Engineer: The target is a Lactococcus phage transcription repressor, possibly one domain of it: MDTQEHRAIIAANIKKYLQMSGIKQKDFASKIGIVPSTLSDYLNMRITPSQGVIQKMADILGVEKSDIDTTYKNKLSLNLDRLIDEALFYKKEIIEEKDREFFKKTLDAYFHSKNKN

The starting minibinder is: SAREERRRRMRIGAEIYTVVTERYPDPELAAGLADFLRSLDAEQLARIARFAFASPDEFVREFRAQ

A model of the two together, with the target as the first chain:
């Protein structure tokens, strides 16, 4: 895997977990102990974060460093993570009407709560 | 454990986000989706993920209809 592919994997994972955390990019840089321009360089694939920086990111985001940089996953860890993901995502390949209704009710509740404030 | 539950929530939420935003590269949708997914616990996310993976087009249509 070349350097740019490796940087792309790391950057993509940082972006998606940062979005899910709701932490602002500037605040994320502060929590890591880096300046915002350094974080921008990671996200734009100009540099590769060190192992220590990746560990800090993982701790802040509530994930493991292997979730950010998949080159740290070993074969056993990948199999276990894959089995967990399959149990969560694929154990019901057929959409049941109650799952559709659950989604619609969850969505409706969220947008009604959002409008209240 | 609480750490494992947080990791599960983050991983499931990120997978839903990825499936939708790669198929529908719309910044407004991406931002609204992230806000919605952050409001949910791991069990809610797991149930919704089934829908997002099986029927991503229907998922987005329902989300946009709000």
């Amino acid at each position: 895997m070349d350097t740019q592919e490796h940087r792309a994997i790391i950057a993509a994972n940082i972006k998606k977990y940062l979005q899910m955390s709701g932490i602002k990019q500037k605040d994320f840089a502060s929590k890591i102990g880096i300046v915002p321009s350094t974080l921008s360089d990671y996200l734009n694939m100009r540099i590769t974060p060190s192992q220590g920086v990746i560990q800090k990111m993982a701790d802040i985001l509530g994930v493991e460093k292997s979730d950010i940089d998949t080159t740290y996953k070993n074969k056993l860890s990948l199999n276990l993570d894959r089995l967990i993901d399959e149990a969560l995502f694929y154990k019901k390949e057929i959409i049941e009407e109650k799952d559709r209704e659950f989604f619609k009710k969850t969505l409706d509740a969220y947008f009604h709560s959002k409008n209240k404030n | 454990s609480a750490r494992e539950e947080r990791r599960r929530r983050m991983r499931i939420g990120a997978e839903i986000y990825t499936v939708v935003t790669e198929r529908y590269p719309d910044p407004e949708l991406a931002a609204g989706l992230a806000d919605f997914l952050r409001s949910l616990d791991a069990e809610q996310l797991a149930r919704i993920a089934r829908f997002a993976f099986a029927s991503p087009d229907e998922f987005v249509r329902e989300f946009r209809a709000q």

Where does it sit?

Analyst: Binder helix 1 lies against target K16 to S21 and the acidic E64, D67 and D81. Helices 2 to 4 cover a largely hydrophobic target surface from F102 to F111. All structures and binding effects here are a model's estimates, not measurements. Mutated residues are always the binder's, and their contacts the target's.

Engineer: Binder R7 forms salt bridges with target D67 and D81, E15 pairs with K16, and Q44 touches F102. Is R7Y/E15Y/Q44E bad news for binding?

Analyst: No, it's predicted to be good news, and becomes the working design. Y7 lies against target V63 and E64 and hydrogen-bonds to D67, Y15 meets F89, and E44 keeps F102. Aromatic packing may outweigh the lost salt bridges, though no mutation is isolated.

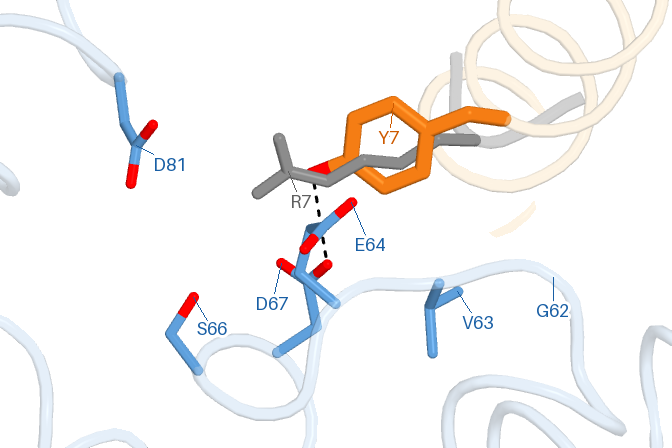
R7Y near target V63, E64 and D67, with the old side chain gray, the new orange and the target blue. Here and below, any dashes link polar atoms that lie close in one sampled model; the text goes by what most predictions agree on, which may be fewer bonds.

Engineer: R6 hydrogen-bonds to target I60's backbone, I48 touches F102, F103 and T106, R50 pairs with D99, and F59 meets F103. Is R6H/I48L/R50K/F59M harmful or helpful?

Analyst: Very harmful, in the model. The binder shifts, H6 bonds to target L61's backbone instead, L48 and M59 touch only F103, and K50 loses the salt bridge. Even conservative swaps seem able to disturb the fit.

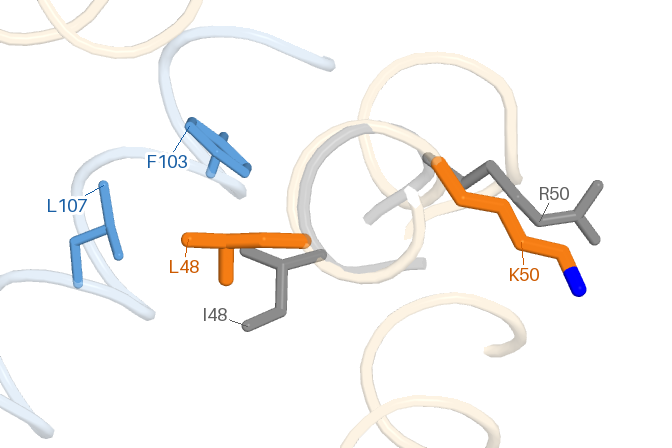
R50K and I48L, with target F103 and L107.

Engineer: Y7 bonds to target D67, A34 touches Q19 and M20, R50 pairs with D99, and E62 with K104. Is binding worse or better with Y7Q/A34Q/R50D/E62R?

Analyst: Far worse, as predicted, with no reliable placement. Both charge reversals could turn attraction into repulsion.

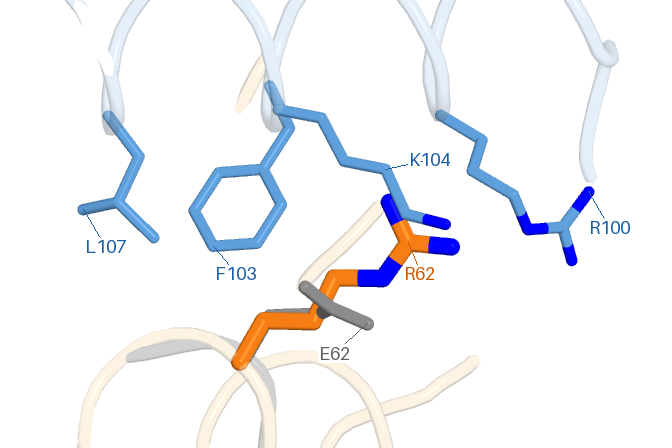
E62R beside target R100, F103 and K104.

Engineer: S55, in a loop, grazes target I95. Would you tag S55A better, worse or tie?

Analyst: A predicted tie, so S55 stays. Alanine also just grazes I95, suggesting the hydroxyl matters little here.

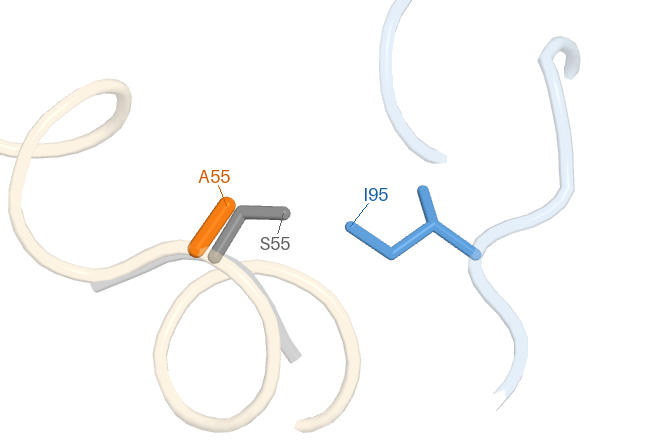
S55A beside target I95.

Engineer: M10 nestles among target Y17, M20, S21 and V63, F51 touches I95, R100 and F103, and F53 brushes Y90. Is M10F/F51Y/F53E bad news?

Analyst: Yes, very bad in the model, which finds no convincing complex. A rigid ring may not fit where flexible methionine does.

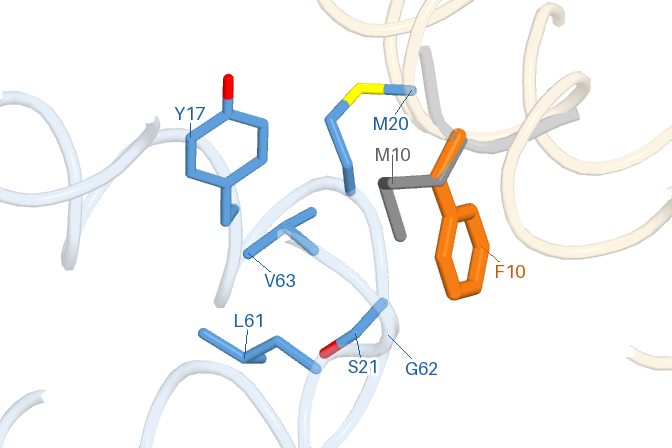
M10F among target Y17, M20, S21 and V63.

Engineer: A14 touches target K16 and Y17, R38 bonds to the Q19 and M20 backbone, A54 meets I95, and E62 pairs with K104. Does A14G/R38Y/A54Q/E62Q harm or help?

Analyst: It's predicted to harm greatly, leaving the docking uncertain. Glycine may weaken helix 1, and tyrosine probably cannot reproduce arginine's hydrogen bonds.

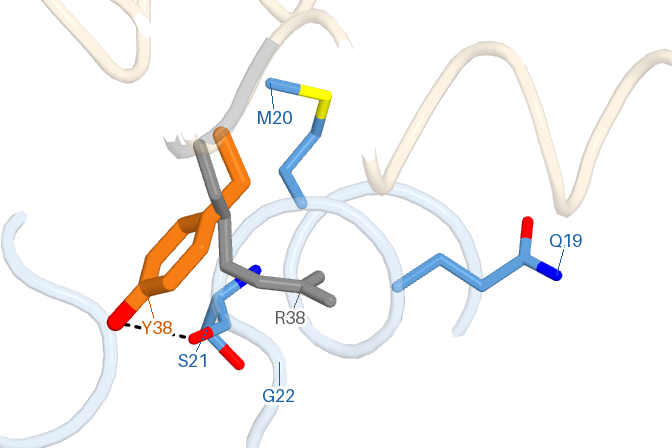
R38Y near target Q19 to G22.

Engineer: Y7 touches target V63, E64 and D67, Y15 meets F89, and F51 and F59 share F103. Worse or better with Y7W/Y15Q/F51L/F59M?

Analyst: Predicted binding is worse. W7 keeps the D67 bond but loses E64, Q15 leaves F89, and L51 loses R100, while M59 retains F103. Thinner packing is a plausible cause.

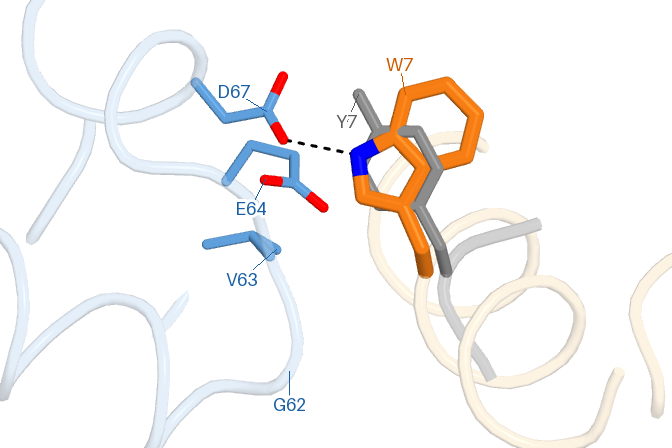
Y7W beside target V63, E64 and D67.

Engineer: M10 contacts target Y17 and M20, R47 contacts D99 and F102, and F51 and A54 share I95. How would you tag M10I/R47H/F51S/A54V?

Analyst: Far worse, by prediction, without a dependable pose. Serine removes a large hydrophobic surface, and branched isoleucine may suit methionine's niche poorly.

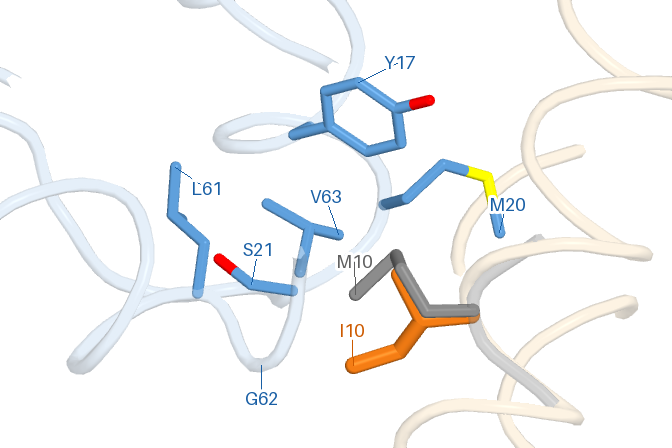
M10I among target Y17, M20 and V63.

Engineer: F36 rests on target T106, L107 and Y110, R47 pairs with D99, and F59 touches F103. Is F36M/R47N/F59Y bad news?

Analyst: Yes, the predicted loss is large, and the binder has no clear placement. Losing a ring and a salt bridge while adding a hydroxyl could all weaken this greasy interface.

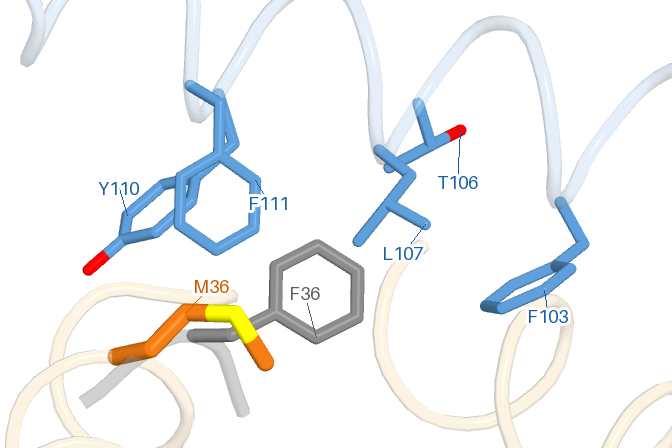
F36M near target T106, L107 and Y110.

Engineer: R38 grips the target backbone at Q19 and M20, E62 pairs with K104, and Q66 bonds to D108. Is R38S/E62A/Q66I harmful or helpful?

Analyst: Severely harmful in the prediction, with no trustworthy complex. None of the replacements is likely to maintain those polar links.

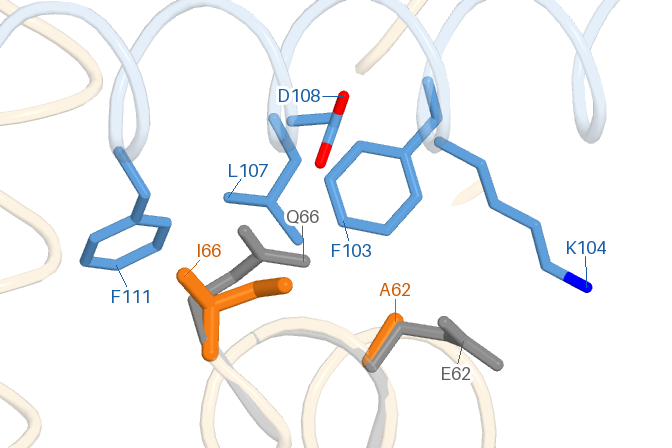
Q66I and E62A near target K104, D108 and F111.

Engineer: E62 touches target F103 as well as K104. Is binding worse or better with E62Y alone?

Analyst: Neither; it's predicted to be about unchanged, so E62 stays. Tyrosine keeps both neighbors, reaches L107 and hydrogen-bonds to D108, perhaps just offsetting the lost salt bridge.

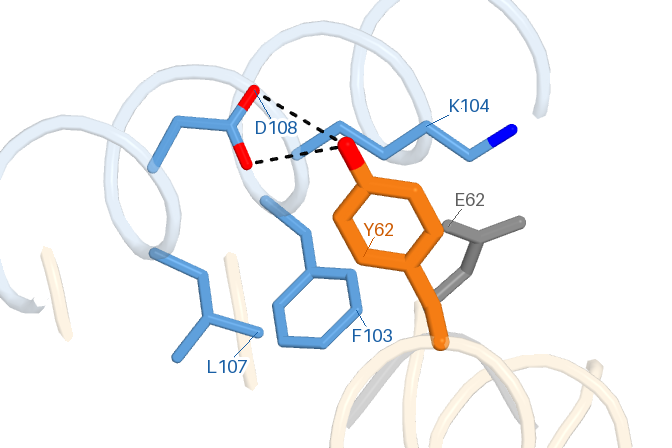
E62Y beside target F103, K104, L107 and D108.

Engineer: R6 bonds to target I60's backbone, M10 sits between Y17 and V63, and E44 touches F102. Your tag for R6N/M10W/E44L?

Analyst: Far worse, as modelled, with the binder's position unresolved. Tryptophan may overfill that niche, and asparagine may fall short of I60.

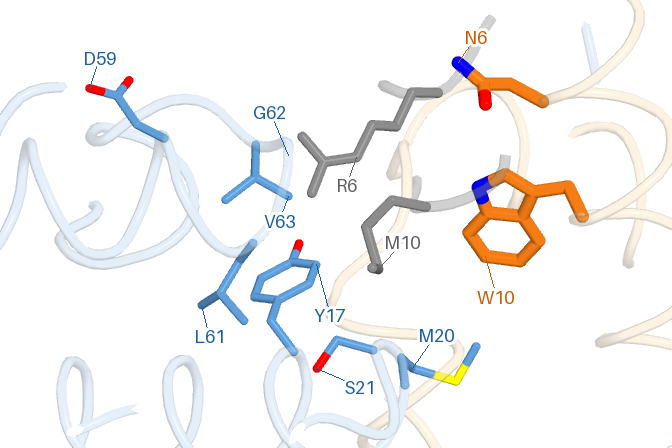
M10W and R6N near target Y17, M20, L61 and V63.

Engineer: Y7 covers target V63, E64 and D67, D41 has no lasting contact, and A54 touches I95. Is Y7R/D41S/A54G bad news?

Analyst: Yes, predicted binding weakens. R7 regains the D67 salt bridge but loses V63, S41 stays free, and G54 leaves I95. This fits a preference for Y7, though glycine could also loosen its helix.

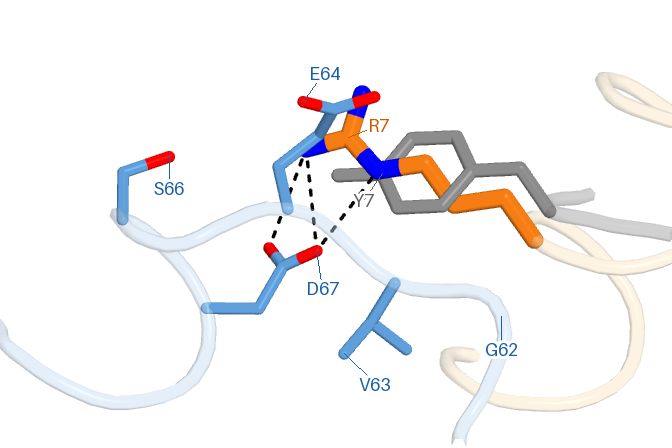
Y7R beside target V63, E64 and D67.

Engineer: R6 bonds to target I60, A34 lies against Q19 and M20, and R50 pairs with D99. Does R6Q/A34R/R50L harm or help?

Analyst: It does major harm in the model, and no credible pose emerges. Leucine cannot pair with D99, and arginine may crowd alanine's spot.

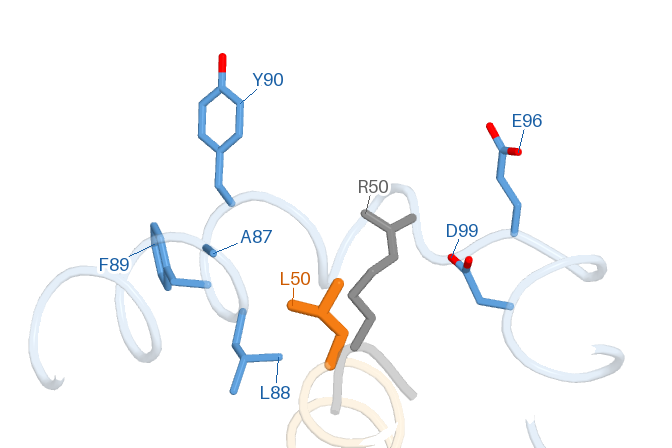
R50L near target L88, F89 and D99.

Engineer: R38 bonds to the backbone of target Q19 and M20 and lies along S21 and G22. Worse or better with R38K?

Analyst: Predicted to be far worse. Lysine keeps only an M20 contact and loses the hydrogen bonds. Since the charge is unchanged, arginine's broad guanidinium group is probably what counts at this target helix end.

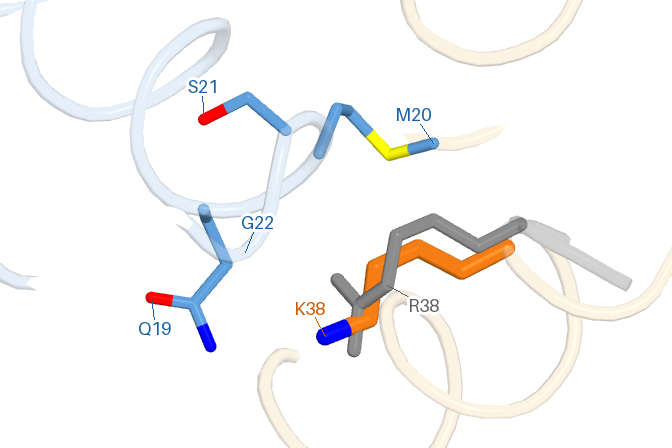
R38K beside target Q19 to G22.

Engineer: F53 only brushes target Y90. Better, worse or tie for F53R?

Analyst: Better, by prediction, and it joins the working design. R53 makes no lasting target contact, so the contacts don't explain the gain.

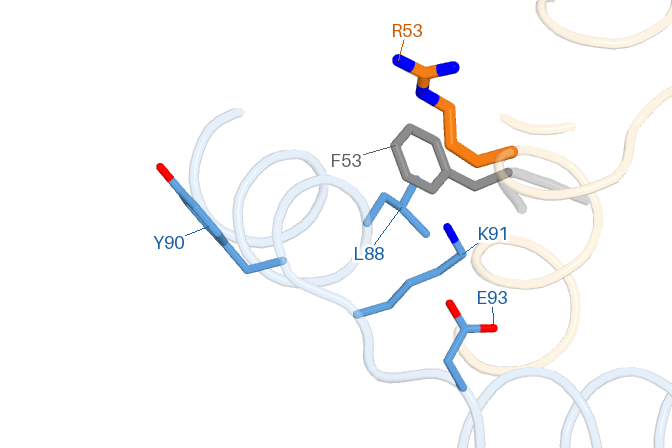
F53R near target L88, Y90 and E93.

Engineer: A2 has no stable contact, binder Y17 touches target K16, Q19 and M20, E44 meets F102, and E62 pairs with K104. Is A2E/Y17W/E44Q/E62Y bad news?

Analyst: No, it's good news in the model, and all four carry forward. E2 stays free, W17 and Q44 keep the same partners, and Y62 adds target L107 and D108. Binder R8 also reaches target I84. The larger rings may help, but E62Y alone ties, so the gain presumably involves the others.

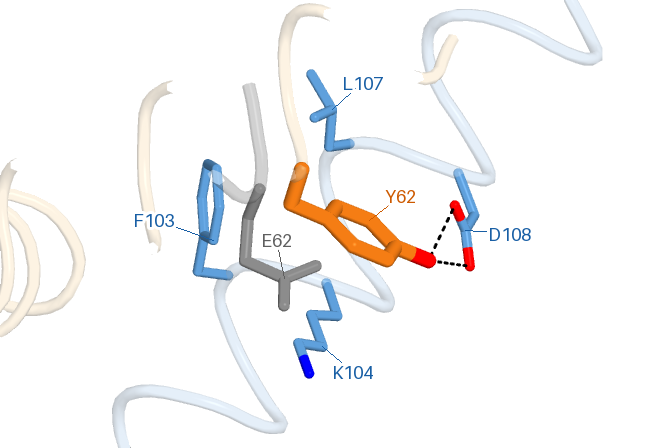
E62Y with target F103, K104, L107 and D108.

Engineer: Y7 now also reaches target L80 and I84, R8 touches I84, M10 contacts Y17 and M20, and A54 skims E96. Is Y7W/R8H/M10K/A54K harmful or helpful?

Analyst: Very harmful, as computed, with no settled pose. Putting lysine's charge in methionine's largely nonpolar niche is a likely contributor.

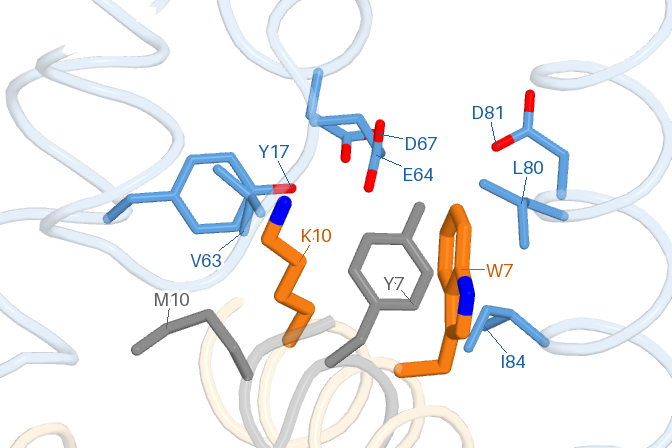
Y7W and M10K near target Y17, V63, D67 and I84.

Engineer: Which design comes out best?

Analyst: The one carrying A2E/R7Y/E15Y/Y17W/F53R/E62Y, predicted to bind far better than the start, with a confidently modelled interface: SEREERYRRMRIGAYIWTVVTERYPDPELAAGLADFLRSLDAEQLARIARFARASPDEFVRYFRAQ

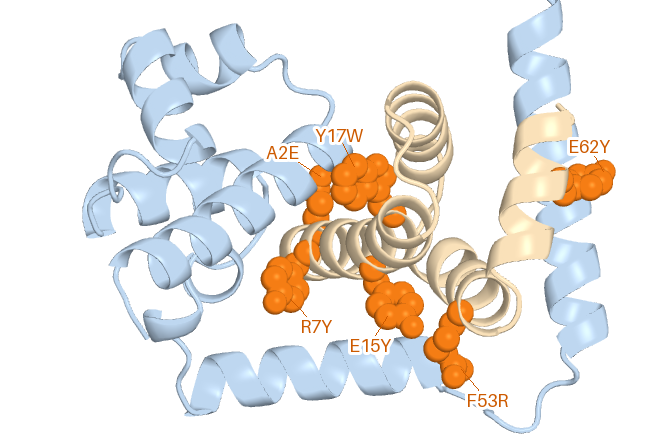
The final complex, with the target pale blue, the binder pale orange and mutated side chains as orange spheres.

Engineer: What does this target want from a binder?

Analyst: The predictions favor hydrophobic packing on two patches, edged by polar links. On the first, they favor binder Y7 against target V63 and D67, flexible M10 between target Y17 and V63, and small A14 and A34 beside aromatic W17. R6 and R38 bond to the target backbone, while R11 pairs with D67 and D81.

On the second, binder F36, I48, F51, F59 and F63 cover target F102 to F111. R50 pairs with target D99, and position 62 accepts glutamate or tyrosine.

The clearest thing to avoid is replacing R38, even with lysine. The predictions also discourage bulky, branched or charged residues at 10, reversing salt-bridge charges and shrinking the interface rings, though those lessons come from combined mutations and are less certain.